# Substitutions in a minibinder against a Roseivirga STAS/SEC14 domain-containing protein

The target is a STAS/SEC14 domain-containing protein from Roseivirga.

Target sequence: MNIEVDFEERLNIVSGRISGELTREIAKHYFTEVGEIAASQSCNRVLTDVRDADINVTQDDMRTLAKELVQIGLSSSYRRAIVLREDVSVYKEWENHCFTAGHKNLRLFVDCDVAKEWLSGH

Starting binder: SLRELIFFYLGEDDEVDSEVFIEDLEELIEEYKEVIEELEGDEKENFKDSLKELEEILEKVRAGDLSNVSQWKRDFAFNAQFILLYKKRKAAQ

Folding the sequences together gives this model.
Amino acid sequence: MNIEVDFEERLNIVSGRISGELTREIAKHYFTEVGEIAASQSCNRVLTDVRDADINVTQDDMRTLAKELVQIGLSSSYRRAIVLREDVSVYKEWENHCFTAGHKNLRLFVDCDVAKEWLSGH
Amino acid sequence: SLRELIFFYLGEDDEVDSEVFIEDLEELIEEYKEVIEELEGDEKENFKDSLKELEEILEKVRAGDLSNVSQWKRDFAFNAQFILLYKKRKAAQ
Repeated sequence: MNIEVDFEERLNIVSGRISGELTREIAKHYFTEVGEIAASQSCNRVLTDVRDADINVTQDDMRTLAKELVQIGLSSSYRRAIVLREDVSVYKEWENHCFTAGHKNLRLFVDCDVAKEWLSGH
Repeated sequence: SLRELIFFYLGEDDEVDSEVFIEDLEELIEEYKEVIEELEGDEKENFKDSLKELEEILEKVRAGDLSNVSQWKRDFAFNAQFILLYKKRKAAQ
């Protein structure tokens, strides 16, 4: 399984990681798990670590998935951080699709500690 | 400090004081230029790509174009993190 989703109780964040191939289908499954755990923990702070992911999605995939996020279980008010290493342009495009769909609390990071600090409200 | 600027530009405010943003962009660009001189190989080329992006944003803001400032604030904060990581690495040596 190339996705992992946990709740970090000390930081009060849902912490997810995707490794290996990241397709539209895998992303949708990941967000479903995130939404379920976020709801069960009453948590609206999400970290997604994609530093080891090989993203393979189209512009249409991103646009469609961003519009589906609320239905999947991610409120547009969720504070979300993506920690990335590669494919900067693709993740910037994802951020833009999310912003267009109303998810304006998404930010990109290259340092996991900075991401967690931002999620904590700094 | 650079860390404070990163968190400032990660904010949700869709507005910016364009003169302040220009000054911050100029300073980040200068830091990028200094760091690039110390880099080699693929990392140097990646930093050059980021520098080009920042210079394009600066040119547009100087021309009075604020049409994409929300994205450009996020781009500032993201690109500044590469400088922050570089400085952490050097301090650890």

All structures and outcomes here are model predictions, and none has been tested experimentally.

## The middle of binder helix 4

The model says p.Arg74Glu/p.Phe78His greatly weakens the interface with the target. In the starting design, the first incumbent, Arg74 forms a salt bridge with target Glu95, and Phe78 lies against a largely nonpolar target patch that includes Val88, Leu108 and Phe109. The candidate has no reliable placement. Charge reversal beside target Glu95 and a more polar ring on the patch are both plausible causes.

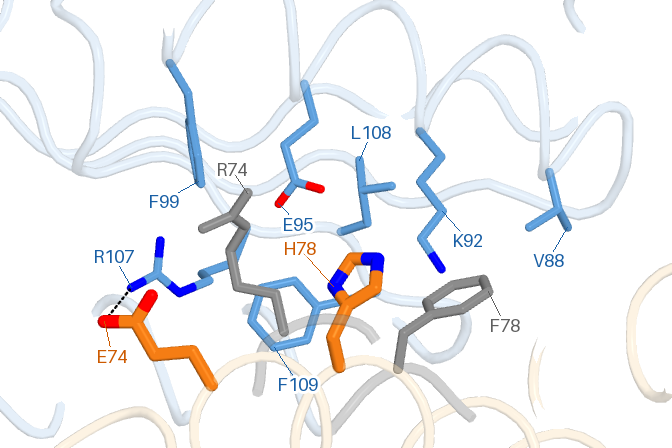
Binder p.Arg74Glu/p.Phe78His near target Glu95, Leu108 and Phe109, with old side chains gray, new ones orange and target residues blue. Dashes in these pictures mark polar contacts in a single prediction; only those that persist from model to model count as bonds in the text.

The short version for p.Glu12Met/p.Ser70Ala/p.Phe78Gly: much worse predicted binding. Binder Met12 gains contact with target Asn105, and position 70 loses only a glancing touch. Gly78 abandons the nonpolar patch entirely, and glycine also tends to destabilize helices, making it the leading suspect.

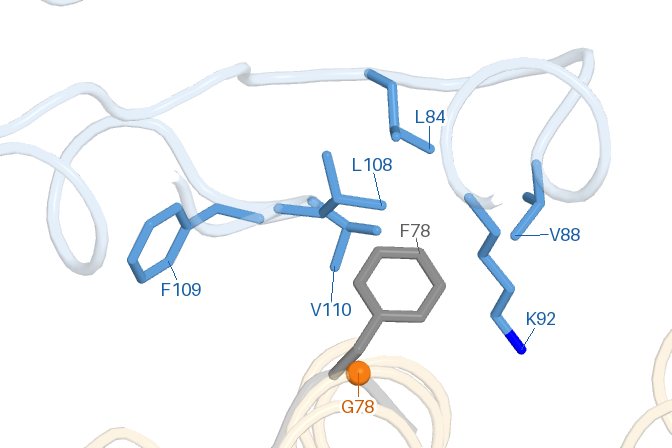
Binder p.Phe78Gly beside target Leu84, Val88, Leu108 and Phe109.

## Binder helix 1 and the adjoining loop

Where p.Phe7Tyr/p.Leu10Met/p.Gln81Leu is made, predicted affinity falls sharply. Binder Tyr7 adds a hydrogen bond to target Glu117 but leaves His122, while Met10 keeps leucine's contacts with target Arg107, Phe109 and Trp118. On helix 4, Leu81 cannot make glutamine's hydrogen bonds to the backbone of target Leu108 and Val110, which may be the main cost.

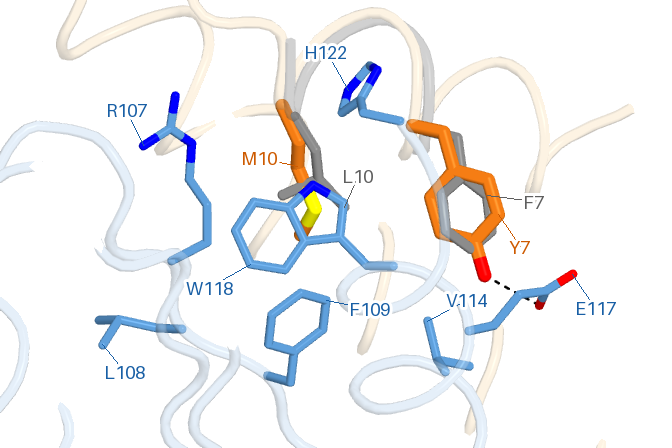
Binder p.Phe7Tyr/p.Leu10Met with target Arg107, Phe109, Glu117 and Trp118.

The model says p.Phe7Tyr/p.Leu10Arg/p.Glu53Ser weakens the interface. Binder Tyr7 again bonds to target Glu117, but Arg10 trades leucine's nonpolar contacts for a place near the like-charged target Arg79 and Arg107. On helix 3, Ser53 drops a salt bridge to target Lys92. Hydrogen bonds gained elsewhere apparently do not compensate.

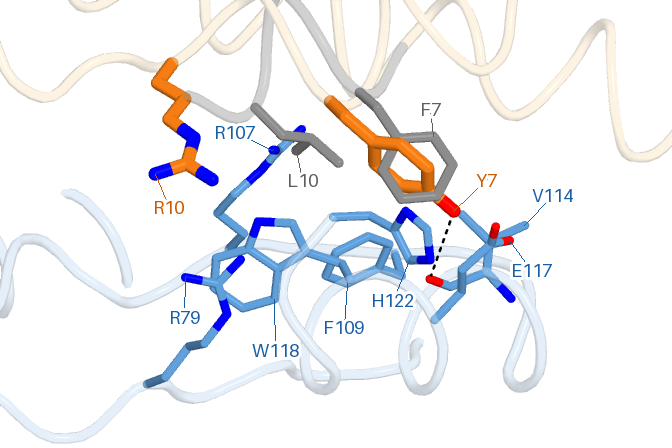
Binder p.Phe7Tyr/p.Leu10Arg with target Arg79, Arg107, Glu117 and Trp118.

The short version for p.Phe7Met/p.Glu12Asp/p.Asn79Tyr: better binding is expected. The binder's loop residue 12, previously in marginal contact, forms a salt bridge with target Arg107 as the shorter aspartate. Met7 still covers target Val114, Glu117 and Trp118, and Tyr79 only grazes target Lys92, which loses its contacts with binder Glu53 and Phe78. The new salt bridge is a plausible, though not isolated, source of the gain. This candidate becomes the incumbent.

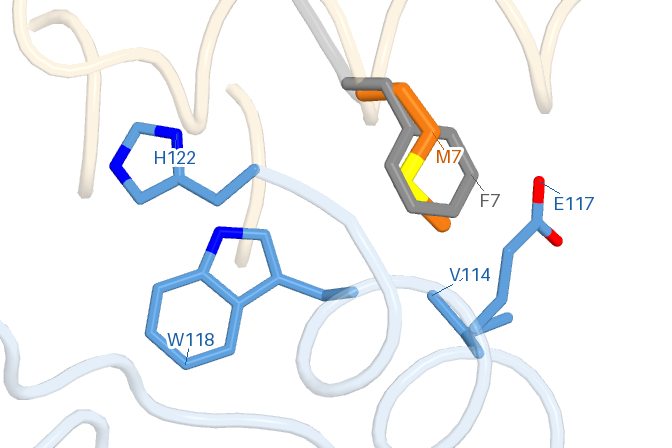
Binder p.Phe7Met beside target Val114, Glu117, Trp118 and His122.

## The target strand and its flanks

Where p.Leu10Phe/p.Gln81Tyr/p.Lys88Met is made, computed affinity drops steeply. No dependable binding arrangement emerges. Bulky rings replace two binder residues that meet the target strand at Phe109, and Met88 cannot keep lysine's salt bridge with target Asp111. Crowding and lost polar contacts could both contribute.

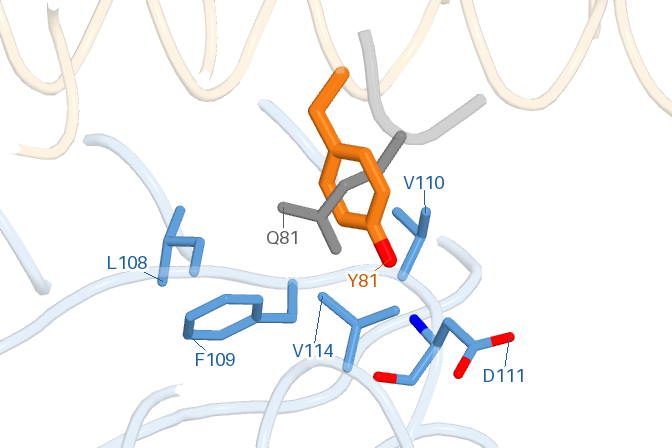
Binder p.Gln81Tyr with target Leu108, Phe109, Val110 and Asp111.

The model says p.Arg74Tyr/p.Asp75Gln/p.Gln81Lys severely weakens the interface. The candidate cannot be placed with confidence. It removes the charges that pair binder Arg74 with target Glu95 and binder Asp75 with target Lys92, as well as the amide that bonds to the target backbone.

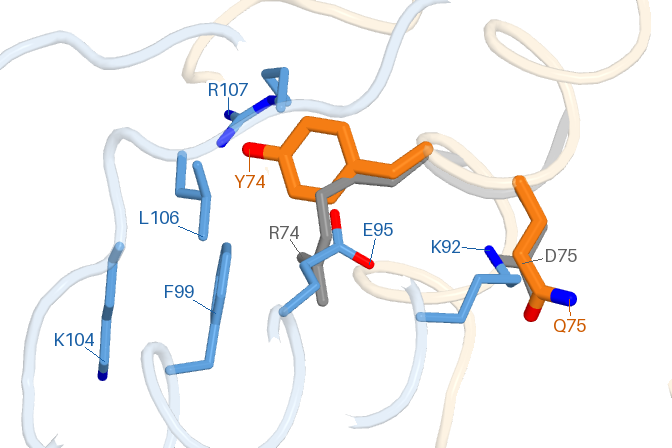
Binder p.Arg74Tyr/p.Asp75Gln, laid onto the earlier design's pose, near target Lys92, Glu95 and Phe99.

The short version for p.Leu10Gln/p.Arg74Asp/p.Leu84Ile: binding is predicted to be far weaker. Binder Gln10 adds hydrogen bonds but keeps its packing only with target Phe109, and Ile84 stays peripheral. Asp74 loses arginine's contact with target Phe99 and sets a negative charge beside target Glu95, probably turning attraction into repulsion.

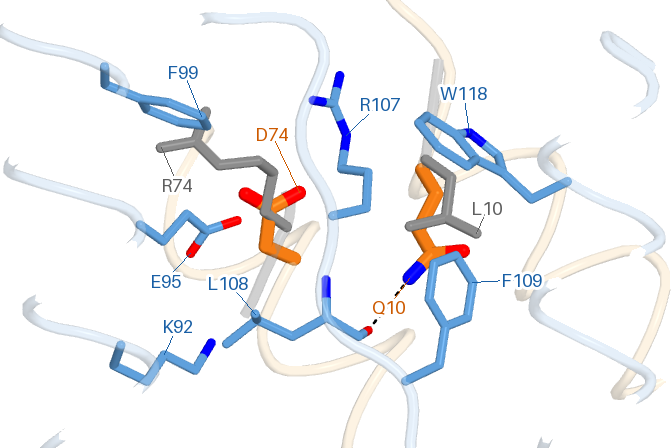
Binder p.Leu10Gln/p.Arg74Asp with target Glu95, Phe99, Phe109 and Trp118.

Where p.Leu10Glu/p.Phe78Ser/p.Gln81Leu is made, modelled affinity plunges. The binder's position on the target becomes uncertain. Two nonpolar residues facing target Phe109 turn polar, while the hydrogen-bonding amide turns nonpolar, so each site plausibly receives the opposite of the chemistry it suits.

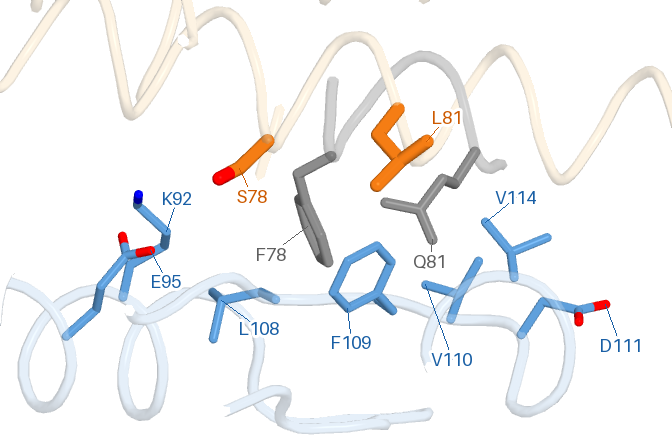
Binder p.Phe78Ser/p.Gln81Leu with target Leu108, Phe109 and Val110.

## The rim of the interface

The model says p.Met7Phe/p.Glu15Ser/p.Phe82Met leaves the interface essentially intact. Binder Phe7 regains target His122, Met82 meets target Val110 as phenylalanine does, and loop residue 15 has no stable contact in either form. Positions 7 and 82 appear to accept either nonpolar side chain. The incumbent stays.

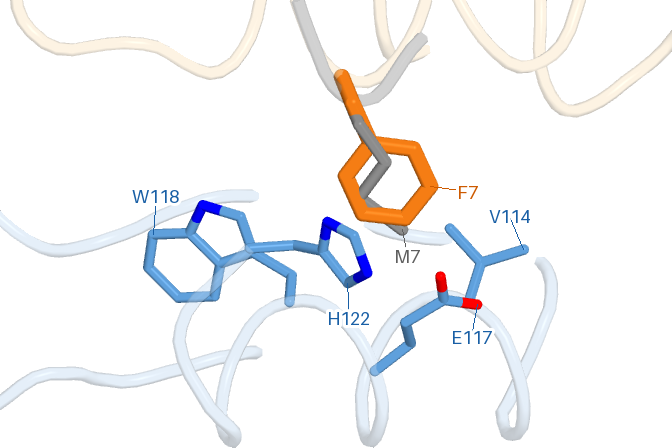
Binder p.Met7Phe beside target Val114, Glu117, Trp118 and His122.

The short version for p.Arg3Met/p.Arg74Lys: worse predicted binding. On helix 1, Met3 exchanges a salt bridge to target Glu117 for contact with target Val114. Binder Lys74 still pairs with target Glu95 but no longer lies against Phe99. Arginine's broad, flat end may offer more than charge alone, although either substitution could explain the decline.

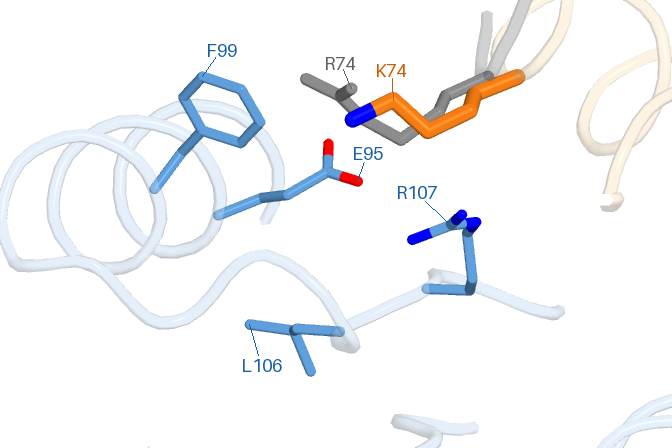
Binder p.Arg74Lys with target Glu95, Phe99 and Arg107.

Where p.Gln71Trp/p.Tyr79Lys/p.Phe82Tyr is made, predicted affinity is roughly preserved. Binder Trp71 only skims the target, and Tyr82 retains the contact with target Val110. Lys79 approaches the like-charged target Lys92 without an evident net penalty, perhaps because it sits at the rim. None of the three is carried forward.

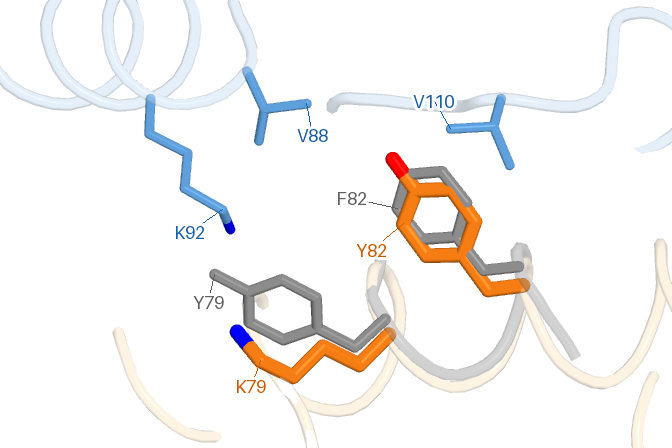
Binder p.Tyr79Lys/p.Phe82Tyr near target Val88, Lys92 and Val110.

## Binder helix 4 along target Lys92 and Val110

The model says p.Phe78Leu/p.Gln81Asn strengthens the interface. The smaller binder Leu78 keeps target Leu108 and Phe109 and adds Lys92, while giving up Leu84, Val88 and Val110. Asn81 retains the hydrogen bond to the target Val110 backbone, though not the one to Leu108. Nearby, binder Tyr79 now bonds to target Lys92, and binder Phe82 reaches target Val88. Shortening both side chains while keeping their chemistry may let the helix seat better. The pair joins the incumbent.

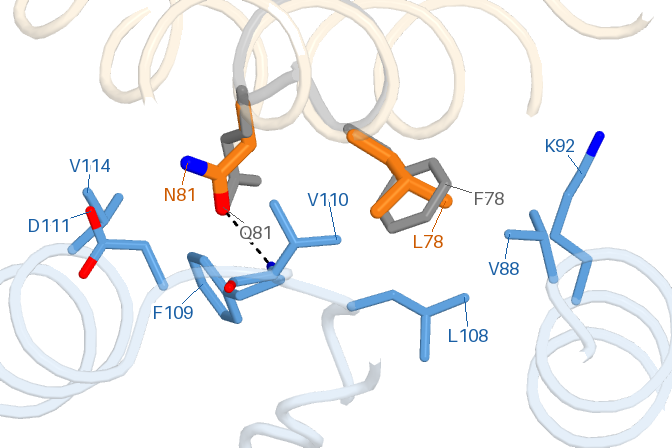
Binder p.Phe78Leu/p.Gln81Asn with target Lys92, Leu108, Phe109 and Val110.

The short version for p.Arg74Ile/p.Leu78Tyr/p.Leu85Ser: much poorer binding is expected. Binder Ile74 touches target Phe99 but cannot pair with Glu95, Tyr78 loses target Phe109, and Ser85 nearly lets go of target Val110. The binder shifts, and its Leu10 and Asp12 lose their polar links to target Arg107. A new salt bridge from binder Arg89 to target Glu86 seems insufficient compensation.

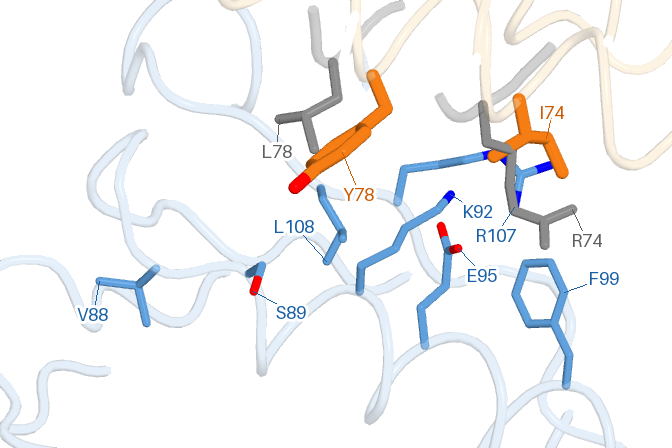
Binder p.Arg74Ile/p.Leu78Tyr with target Lys92, Glu95, Phe99 and Leu108.

Where p.Arg74Ile/p.Asp75Glu/p.Leu84Met is made, expected affinity declines heavily. Binder Ile74 again forfeits the salt bridge to target Glu95, and Glu75, despite keeping its charge, loses the one to target Lys92. Binder Asp12 also parts from target Arg107. These losses probably outweigh Met84's new contact with target Val114.

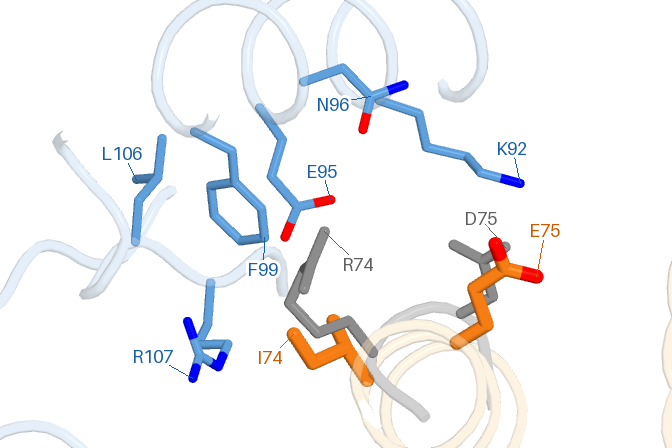
Binder p.Arg74Ile/p.Asp75Glu near target Lys92, Glu95, Phe99 and Arg107.

The model says p.Asp75Gln/p.Tyr79His/p.Asn81Leu greatly weakens the interface. The binder adopts a different pose, with Gln75 bonding to the backbone of target Leu108 and Val110, Leu81 moving to target Val88, and His79 making no lasting contact. Both positions 75 and 79 lose their links to target Lys92. The rearrangement suggests that the replaced polar groups help hold the helix in register.

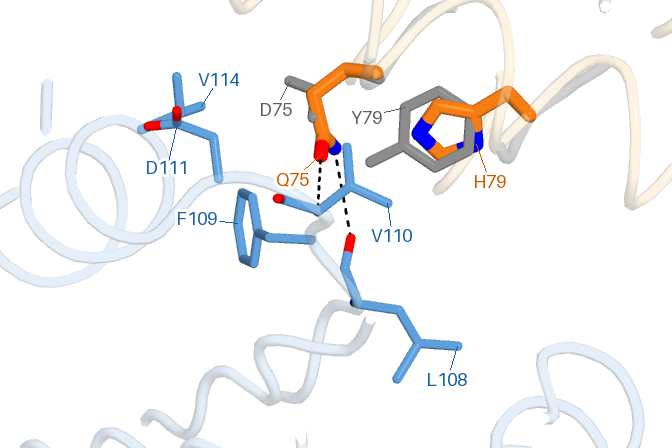
Binder p.Asp75Gln/p.Tyr79His, with the old binder laid onto the new pose, near target Leu108, Phe109 and Val110.

The short version for p.Gly11Glu/p.Leu78Arg: far worse predicted binding. Binder Arg78 loses target Phe109 and brings positive charge close to target Lys92, a poor match for this largely nonpolar site. Glu11, like glycine, only brushes target Arg107, but its neighbor Asp12 loses the salt bridge there, so the loop change may share the cost.

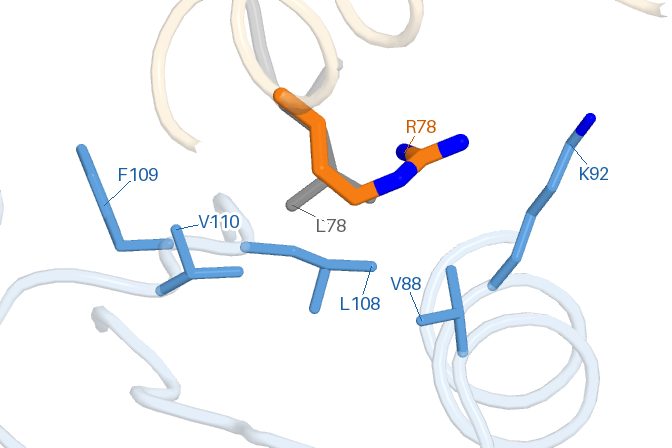
Binder p.Leu78Arg with target Val88, Lys92, Leu108 and Phe109.

Where p.Met7Leu/p.Gln71Glu/p.Leu85Val is made, predicted affinity holds about level. Binder Leu7 covers the same target residues as methionine, Val85 keeps target Val110, and Glu71 remains marginal. Conservative nonpolar exchanges appear to be tolerated at positions 7 and 85, and the incumbent is retained.

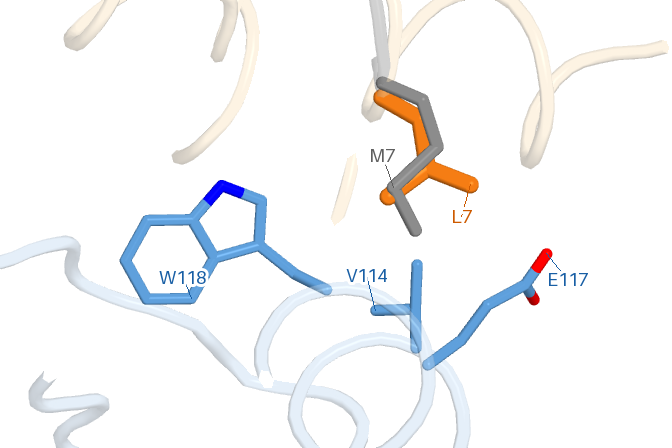
Binder p.Met7Leu beside target Val114, Glu117 and Trp118.

## The complete interface

The best design carries p.Phe7Met/p.Glu12Asp/p.Phe78Leu/p.Asn79Tyr/p.Gln81Asn. It is predicted to bind far better than the starting design, with a confidently modelled interface.

Final binder: SLRELIMFYLGDDDEVDSEVFIEDLEELIEEYKEVIEELEGDEKENFKDSLKELEEILEKVRAGDLSNVSQWKRDFALYANFILLYKKRKAAQ

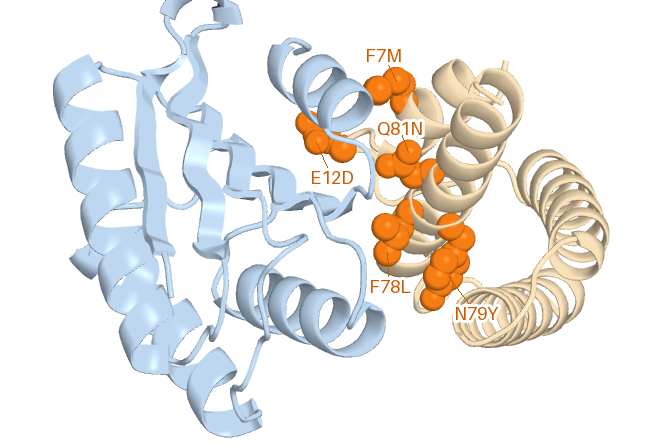
The whole final complex, with the target pale blue, the binder pale orange and side chains that differ from the start as orange spheres.

Every candidate combines substitutions, so preferences at single positions are inferences. The predictions favor nonpolar coverage of the target strand around Phe109, with leucine at binder positions 10 and 78. They also favor an amide at binder position 81 that bonds to the target Val110 backbone, with asparagine alongside Leu78 faring best. Binder position 7, against target Val114 and Trp118, accepts methionine, leucine or phenylalanine, and positions 82 and 85 tolerate similar hydrophobic replacements beside target Val110.

Around this core, the predictions favor complementary charges. Binder Arg74 pairs with target Glu95 while lying against Phe99, and every candidate that replaces it fares worse. Binder Asp12 pairs with target Arg107, while binder Asp75, Glu53 and Tyr79 engage target Lys92. Binder Arg3 and Lys88 meet target Glu117 and Asp111, respectively.

The changes to avoid, on these predictions, are an acid at binder position 74, polar or charged side chains at 10 and 78, glycine at 78, and loss of the amide at 81 or the aspartate at 75.